Side-chain variants of a minibinder against a putative restriction endonuclease domain-containing protein

The target was a bacterial putative restriction endonuclease domain-containing protein.

Target sequence: MVQQVIPETQPTVIYPESDGQPMSDNTQQFRWIVIIKENLEILFSGDENIFVAGDLLWYPVEGNNKIRTAPDVMVACGRPKGDRGSYRQWEEDNIAPQVVFEILSPGNTSKKMAEKLLFYQRYGVDEYYLYDPQSQEITGFLRSENWLESIENMKGWVSPRLQIRFELTETGLEIYRPDGEKFLTPVELDKLRQQERERAEQAELELQQERMKAQQTEIELQEERQRYERLIELLKQQGIDPPQML

Starting binder sequence: MSEAERREKERQKQIRMTKDAILFNTTAIIALIIQLAEAIAAFERFLREDGGNKERKRALEADIAYLQEAIAFYERMKEKFEAKLEALKAQ

Computed backbone of the complex, before any changes:
Amino acid sequence: MVQQVIPETQPTVIYPESDGQPMSDNTQQFRWIVIIKENLEILFSGDENIFVAGDLLWYPVEGNNKIRTAPDVMVACGRPKGDRGSYRQWEEDNIAPQVVFEILSPGNTSKKMAEKLLFYQRYGVDEYYLYDPQSQEITGFLRSENWLESIENMKGWVSPRLQIRFELTETGLEIYRPDGEKFLTPVELDKLRQQERERAEQAELELQQERMKAQQTEIELQEERQRYERLIELLKQQGIDPPQML
Amino acid sequence: MSEAERREKERQKQIRMTKDAILFNTTAIIALIIQLAEAIAAFERFLREDGGNKERKRALEADIAYLQEAIAFYERMKEKFEAKLEALKAQ
Repeated sequence: MVQQVIPETQPTVIYPESDGQPMSDNTQQFRWIVIIKENLEILFSGDENIFVAGDLLWYPVEGNNKIRTAPDVMVACGRPKGDRGSYRQWEEDNIAPQVVFEILSPGNTSKKMAEKLLFYQRYGVDEYYLYDPQSQEITGFLRSENWLESIENMKGWVSPRLQIRFELTETGLEIYRPDGEKFLTPVELDKLRQQERERAEQAELELQQERMKAQQTEIELQEERQRYERLIELLKQQGIDPPQML
Repeated sequence: MSEAERREKERQKQIRMTKDAILFNTTAIIALIIQLAEAIAAFERFLREDGGNKERKRALEADIAYLQEAIAFYERMKEKFEAKLEALKAQ
């Protein structure tokens, strides 16, 4: 009787690391995924317990490999950094990603986007941000108990979890760090790094020049003191009282 | 552009956004109705073929209950946006 309940013949559930879909559908979508993912990595680089991933398959339910999705960007606060083949939630202390981002492409349908929302709502996402680069519109959803409710005004919205701020400008979406700095492209980040390096080198040169000027002034002062002392000694040799020091 | 023109542009933007929200909620409701039909079919198969597994029965019942609650939520959100749209049109 006991042996009928130990099915060595039942296959182990396999959790594929790819669903056969491309990471992105076009260059604009890919650029935004990279901007968001990399700037979040930079923002949270000092916290070893914030995991950020792009296009990583998430399996919220053990034993069911058909329940899965790959958020364009996901953030799991409370999980350590490090590589994964997939995000298998039962191996992650049963912690769901709390924040997800999706970047629309021309091939996305209202049906696909509704299905994404319903998935994130059901499996425990707290904040869901959907950006359409073509219309330059962003939609945000915030969990209220069981349901993700749309955020009425995304202009100036601050993520409760991430503390990043969304701004809508004539040129599109801008995302700001808590320190007030904007999310930058990798090219912009490298250009900024180079500019700061050049400024530091120039500031060092200017400091070195000021030190040299200070040293020369000190030498000149000491030379004037020696001339004054010599004059005092000459006056003493002629029987003249030394000047009063004031 | 006058202040009245700016207000009218904002009102028209709000109308478009509210119409889009109604469409999105309608799409979600349709998707949930399809999921509910599939869940009911799975429960009926379970009763015909296997009816004795209490843990699986409970899981199937919970799935159906969740989908019914989700549909009700989105129906209320759709009604809320429909009322907002009528208020915007009345301005």

All structures were computed rather than measured, so every effect on binding is a prediction.

The first variant introduced L60Y+F73W into helix 2 of the binder, where L60 had no lasting target contact and F73 lay against target W147 and E149. It ranked higher than the starting design and became the baseline. W73 kept both partners, while Y60 found none. The larger indole may have covered W147 better, although neither mutation was tested alone.

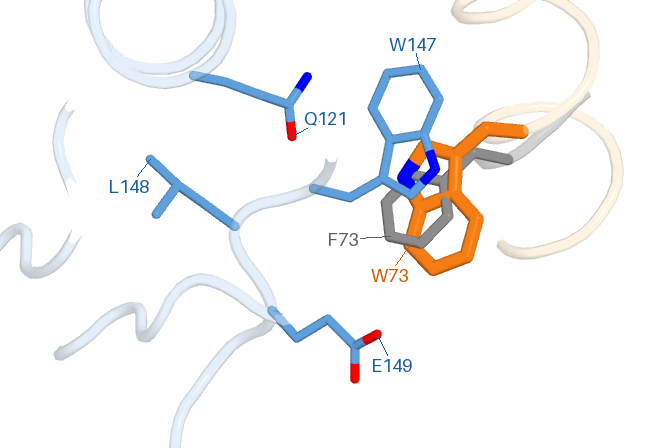
F73W near target Q121, W147, L148 and E149, with the old side chain in gray, the new one in orange and target residues in blue. Each close-up shows one of several predicted models, with close polar atoms joined by dashes; some don't hold up in repeat predictions, and the text doesn't count them.

F24L replaced a helix 1 ring that, in this baseline, rested on target A114 and L117. The mutation was predicted to be helpful and was carried forward. Leucine touched both residues as well as target M113 and F141, suggesting that a branched aliphatic side chain fitted this hydrophobic patch better than a flat ring.

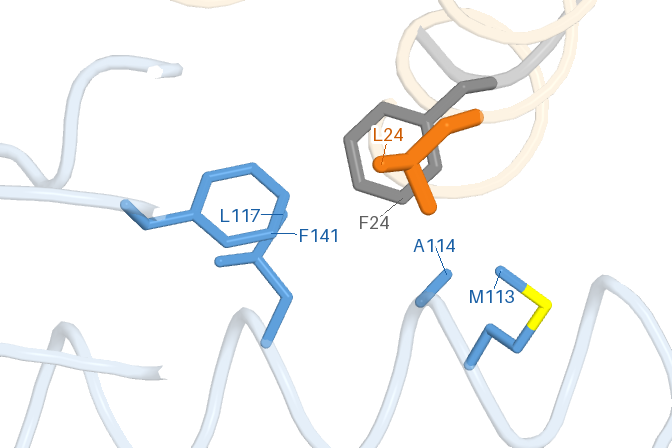
F24L beside target M113, A114, L117 and F141.

E69R reversed the charge of a helix 2 residue lying against target W147. The ranking was essentially unchanged, and the baseline stood. Arginine also leaned on W147, so this contact probably depended on the methylene groups common to both side chains more than on charge.

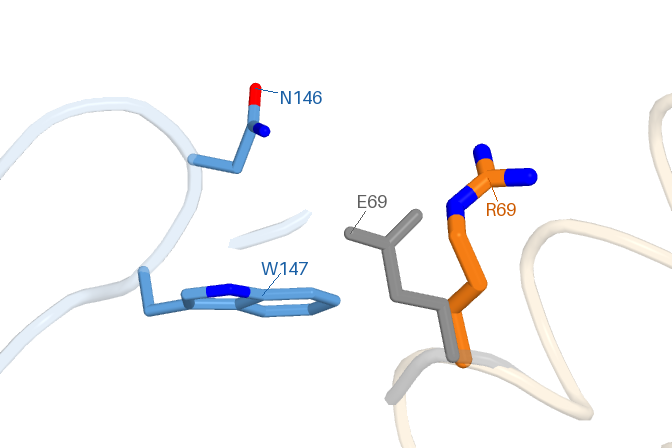
E69R with target N146 and W147.

Y60S+Y66Q+Y74E exchanged three helix 2 tyrosines. Y60 had no regular partner, Y66 lay against target R122 and W147, and Y74 touched target L117, L118 and Q121, hydrogen bonding to the glutamine. This variant ranked far lower and was set aside. It could not be placed reliably on the target. Losing the rings at 66 and 74 and bringing a carboxylate near leucines were plausible causes, but could not be separated.

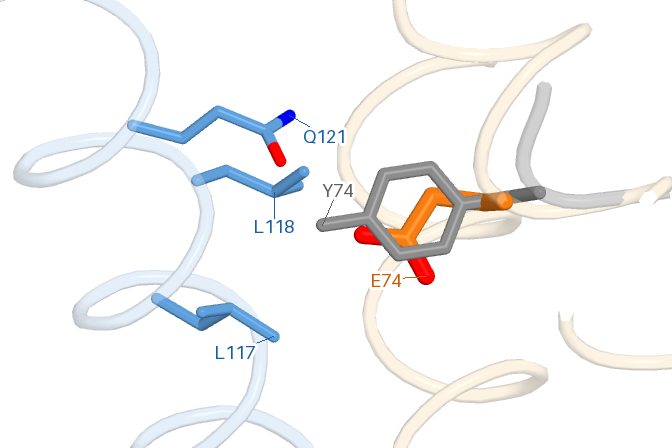
Y74E near target L117, L118 and Q121, with the variant overlaid on the baseline pose.

In R16N+L24F+L32Y, all on helix 1, the outgoing R16 formed a salt bridge with target E137, L24 occupied the hydrophobic patch, and L32 touched target L118. The combination was predicted to be very damaging and was dropped. N16 lost the bridge, and F24 reached only target L117 and F141. Y32 kept L118 and hydrogen bonded to target Q121, but binder A28 lost contact with L118. The new bond apparently did not compensate for the lost charge pair and poorer packing.

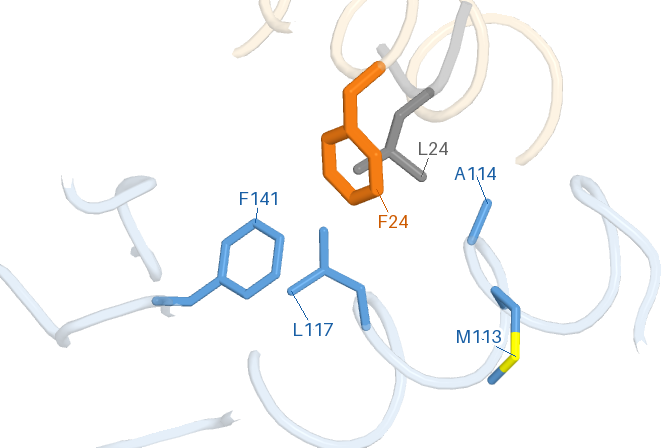
L24F beside target M113, A114, L117 and F141.

L32W+D63W altered one position on each helix: L32, which met target L118, and D63, which formed a salt bridge with target R122. The pair ranked far below the baseline and was not kept. No dependable binding pose emerged. Either tryptophan may have been too bulky for its place in the interface.

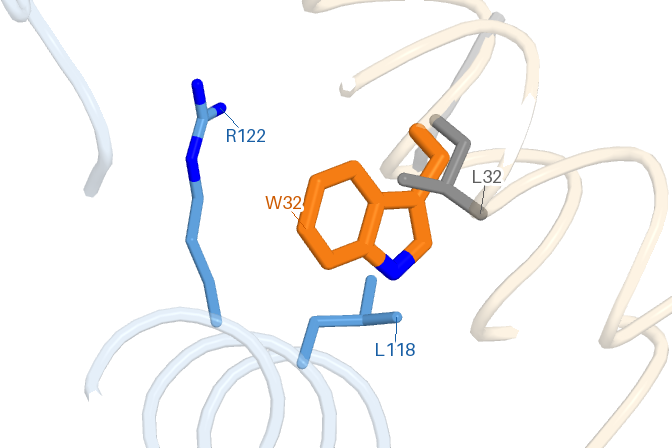
L32W near target L118 and R122, with the variant superimposed on the baseline pose.

L32S+E38K+A59M changed the same leucine on target L118, together with E38 in helix 1 and A59 in helix 2, neither of which consistently touched the target. Predicted to be very harmful, it was discarded. S32 only grazed L118, binder A28 lost that residue, and binder Y74 no longer packed against target Q121. New contacts joined M59 to target I6 and binder T27 to target K111. Thinner hydrophobic cover over L118 was a likely cause, though the other mutations may have contributed.

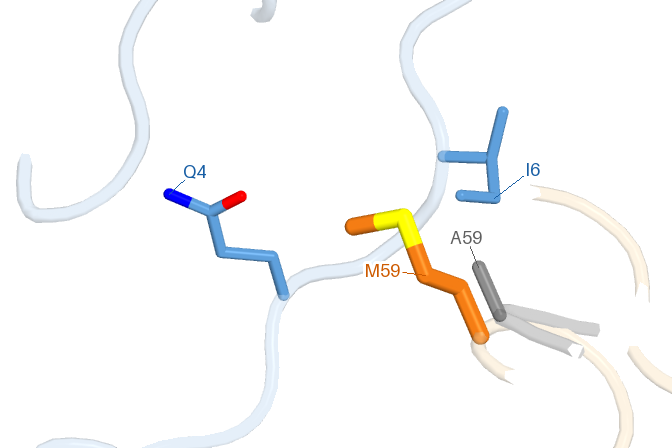
A59M with target Q4 and I6.

A31V+R56Y+W73Y replaced A31 in helix 1, which just brushed target L118, R56 in helix 2, which scarcely reached target I6, and W73, which covered target W147 and E149. The set was predicted to be tolerated, leaving the baseline in place. V31 packed against target E115 and L118, Y56 met target P7, and Y73 retained only W147. The gains and the loss may have offset each other.

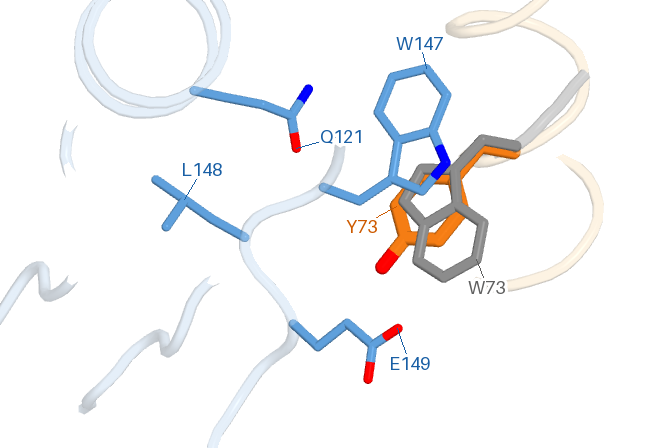
W73Y near target Q121, W147, L148 and E149.

A70K changed a helix 2 alanine whose methyl group sat against target W147. The variant ranked far lower, so alanine stayed. Its position on the target could not be modeled with confidence. The close approach to W147 probably left little room for a long, charged side chain.

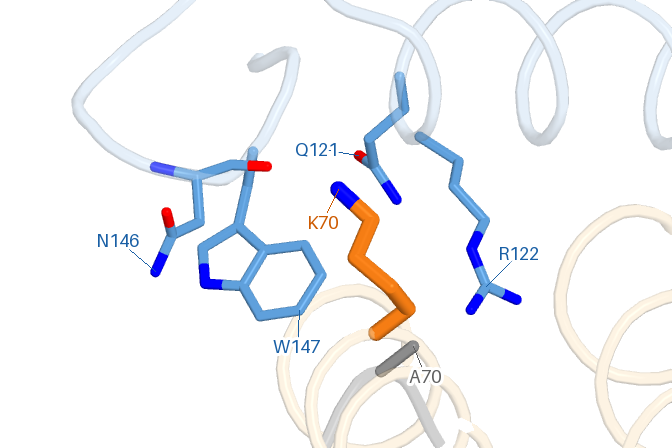
A70K near target Q121, R122, N146 and W147, with the variant overlaid on the baseline pose.

A31I+W73F+Y74H combined mutations at A31, marginally in contact with target L118, at W73, on target W147 and E149, and at Y74, on target L117, L118 and Q121. It was predicted to be advantageous and became the baseline. I31 packed against target A114 and L118, and F73 kept both of the tryptophan's partners. H74 touched a smaller area than tyrosine but preserved the L118 contact and the hydrogen bond to Q121. Fuller hydrophobic packing at 31 was a reasonable explanation, although no variant isolated it.

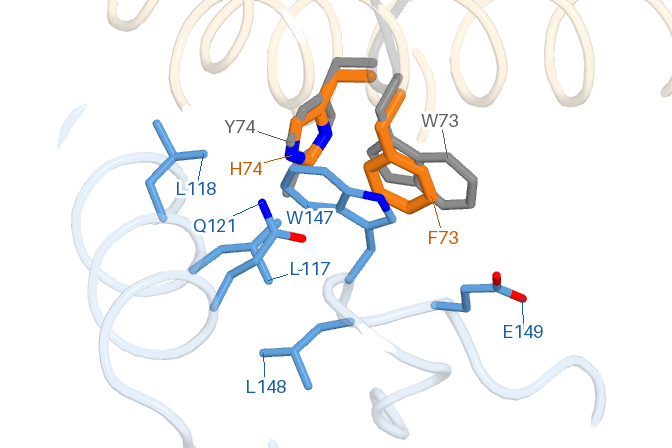
Y74H and W73F with target L117, L118, Q121, W147, L148 and E149.

D63N+E79A removed two helix 2 charges, the first paired with target R122 and the second without a stable target partner. The variant ranked about level with the baseline and was not adopted. N63 hydrogen bonded to R122, which seemed an adequate substitute for the salt bridge, and A79 stayed out of contact.

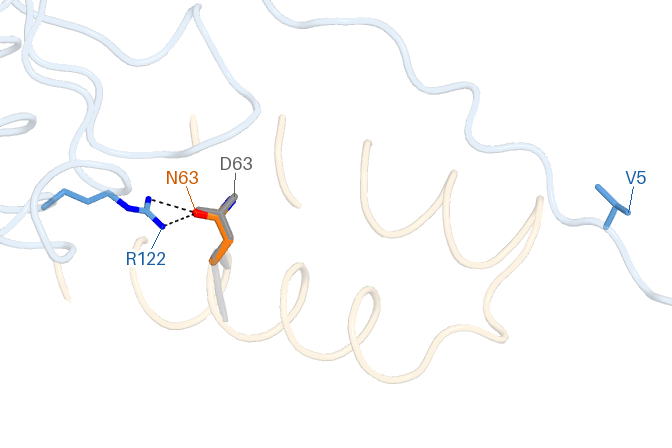
D63N with target V5 and R122.

Y60H+D63N+K89R again changed the partner of target R122, now alongside two helix 2 residues lacking persistent target contacts. These mutations were predicted to be harmless, but were not carried forward. N63 again hydrogen bonded to R122, and neither H60 nor R89 engaged the target, consistent with the lack of effect.

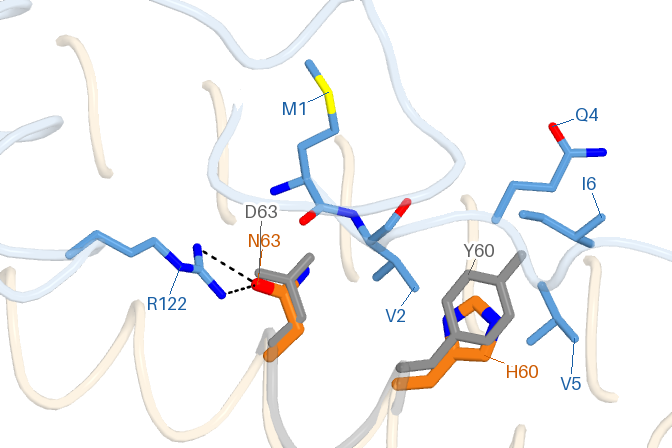
D63N and Y60H near target M1, V2, Q4, V5, I6 and R122.

I31K placed lysine where the binder's isoleucine lay across target A114 and L118. It was predicted to be severely damaging, and isoleucine was retained. K31 made no lasting contact, and the binder shifted on the target. The cost of burying a charge against this nonpolar surface probably drove the movement.

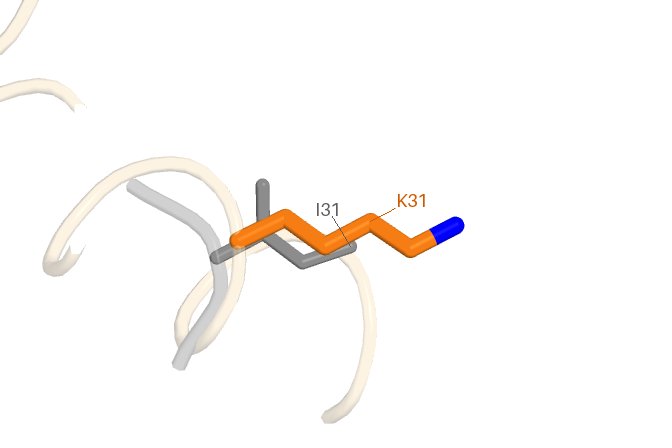
I31K, with the baseline binder overlaid on the variant's pose.

T27L+A90R changed T27 in helix 1, which touched target A114, and A90, which lay out of contact at the end of helix 2. The ranking hardly moved, and the baseline was kept. L27 rested on target S110 instead, binder I31 gained target E115, and R90 found no partner. The packing appeared to have been redistributed without net benefit.

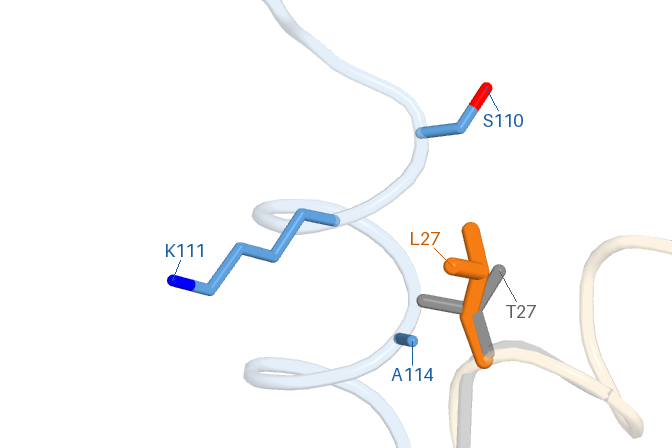
T27L beside target S110, K111 and A114.

D63N was then examined alone, replacing the aspartate paired with target R122. It was predicted to be tolerated and did not displace the baseline. Asparagine once more hydrogen bonded to R122, indicating that a neutral polar partner could serve here about as well as a charged one.

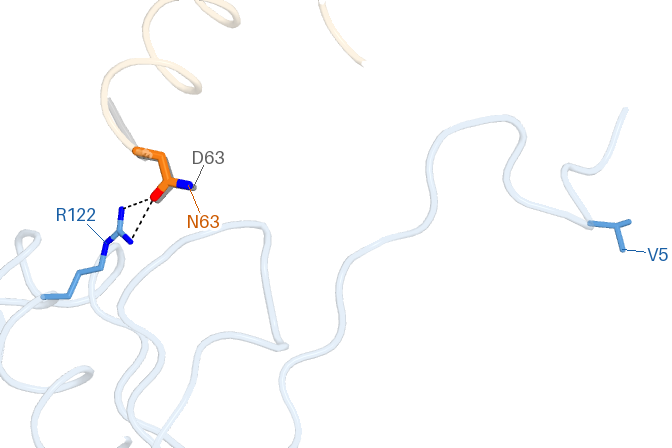
D63N beside target V5 and R122.

L23N+L32I exchanged two helix 1 leucines, which lay against target S110 and L118, respectively. This variant ranked alongside the baseline, which remained unchanged. N23 hydrogen bonded to S110, I32 kept L118, and binder M17 came against target E137. The serine apparently accepted either kind of neighbor, while isoleucine preserved the aliphatic cover on L118.

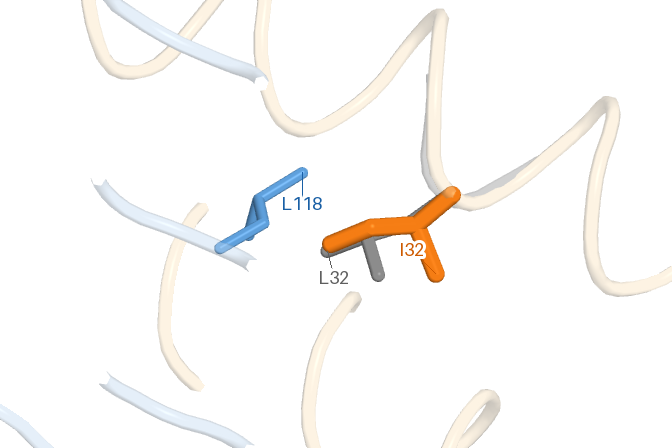
L32I with target L118.

T27L+D63E+F81Y involved T27 on target A114, D63 paired with target R122, and F81 in helix 2, which only skimmed target S150. The combination was predicted to be harmless and was not taken further. L27 moved to target S110, binder I31 added target E115, E63 maintained the salt bridge, and Y81 hydrogen bonded to S150. The contacts did not explain why these additions brought no gain.

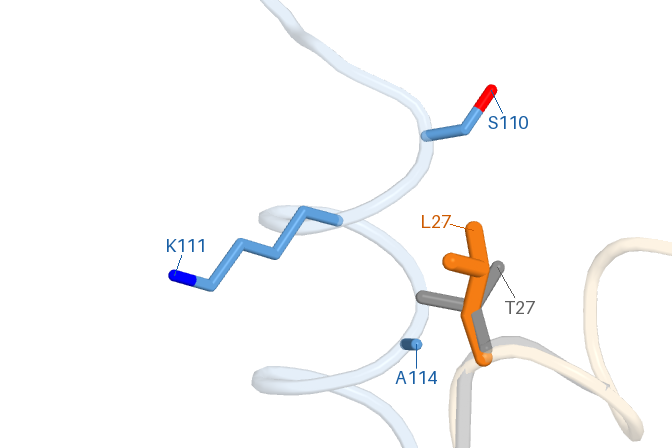
T27L near target S110, K111 and A114.

K9A+E69R+M77E changed E69, on target W147, along with K9 in helix 1 and M77 in helix 2, both without regular target contacts. It ranked about the same, so the baseline held. R69 stayed on W147, A9 remained out of contact, and E77 brushed target S150. Binder M17, T27 and F81 gained packing against target E137, S110 and S150, respectively, contacts that were perhaps too peripheral to matter.

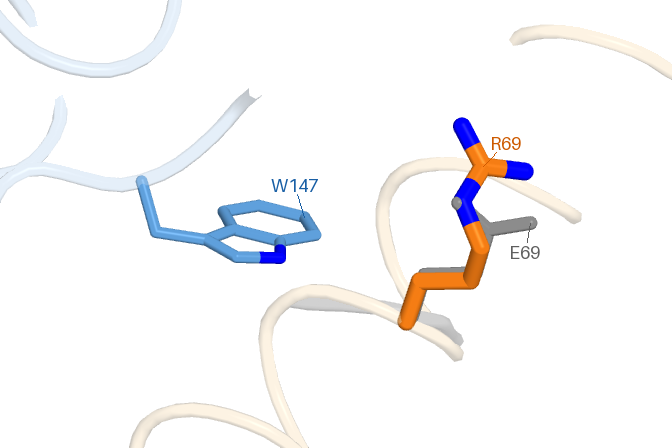
E69R with target W147.

The best design overall was the baseline established by A31I+W73F+Y74H. It differed from the start by F24L+A31I+Y74H+L60Y, position 73 having returned to phenylalanine. It ranked far higher than the starting design, and its interface was predicted with confidence.

Final binder sequence: MSEAERREKERQKQIRMTKDAILLNTTAIIILIIQLAEAIAAFERFLREDGGNKERKRAYEADIAYLQEAIAFHERMKEKFEAKLEALKAQ

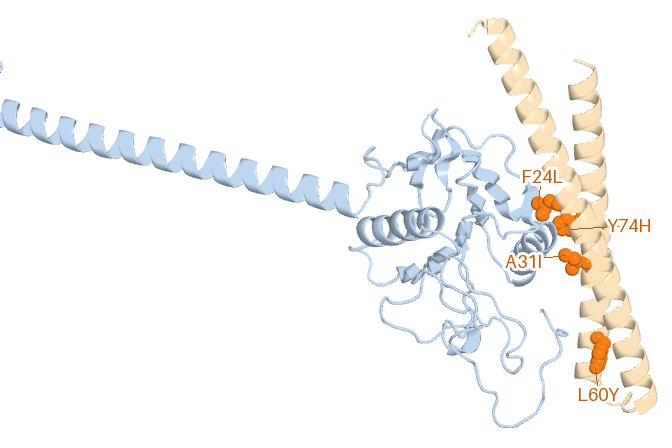
The whole final complex, with the target in pale blue, the binder in pale orange and side chains that differ from the start as orange spheres.

The predictions favored a binder that covered the target's hydrophobic helical face with aliphatic side chains from helix 1. Leucine was preferred to phenylalanine at 24, against target M113, A114, L117 and F141, while A28, I31 and either leucine or isoleucine at 32 surrounded target L118. On helix 2, the favored arrangement placed a small alanine at 70 against target W147, flanked by Y66 and an aromatic residue at 73, with either charge accepted at 69. Polar contacts completed the modeled interface: R16 paired with target E137, aspartate, glutamate or asparagine at 63 met target R122, and a ring at 74, histidine in the best design, touched L118 while hydrogen bonding to target Q121. Positions 23, 27 and 81 were more permissive.

The clearest changes to avoid were lysine at binder positions 31 and 70, each predicted to be very damaging alone. With less certainty, because the mutations came in combinations, the predictions also disfavored serine or a large aromatic at 32, tryptophan at 63, loss of the R16 salt bridge, and replacement of the rings at 66 and 74 by flexible polar side chains.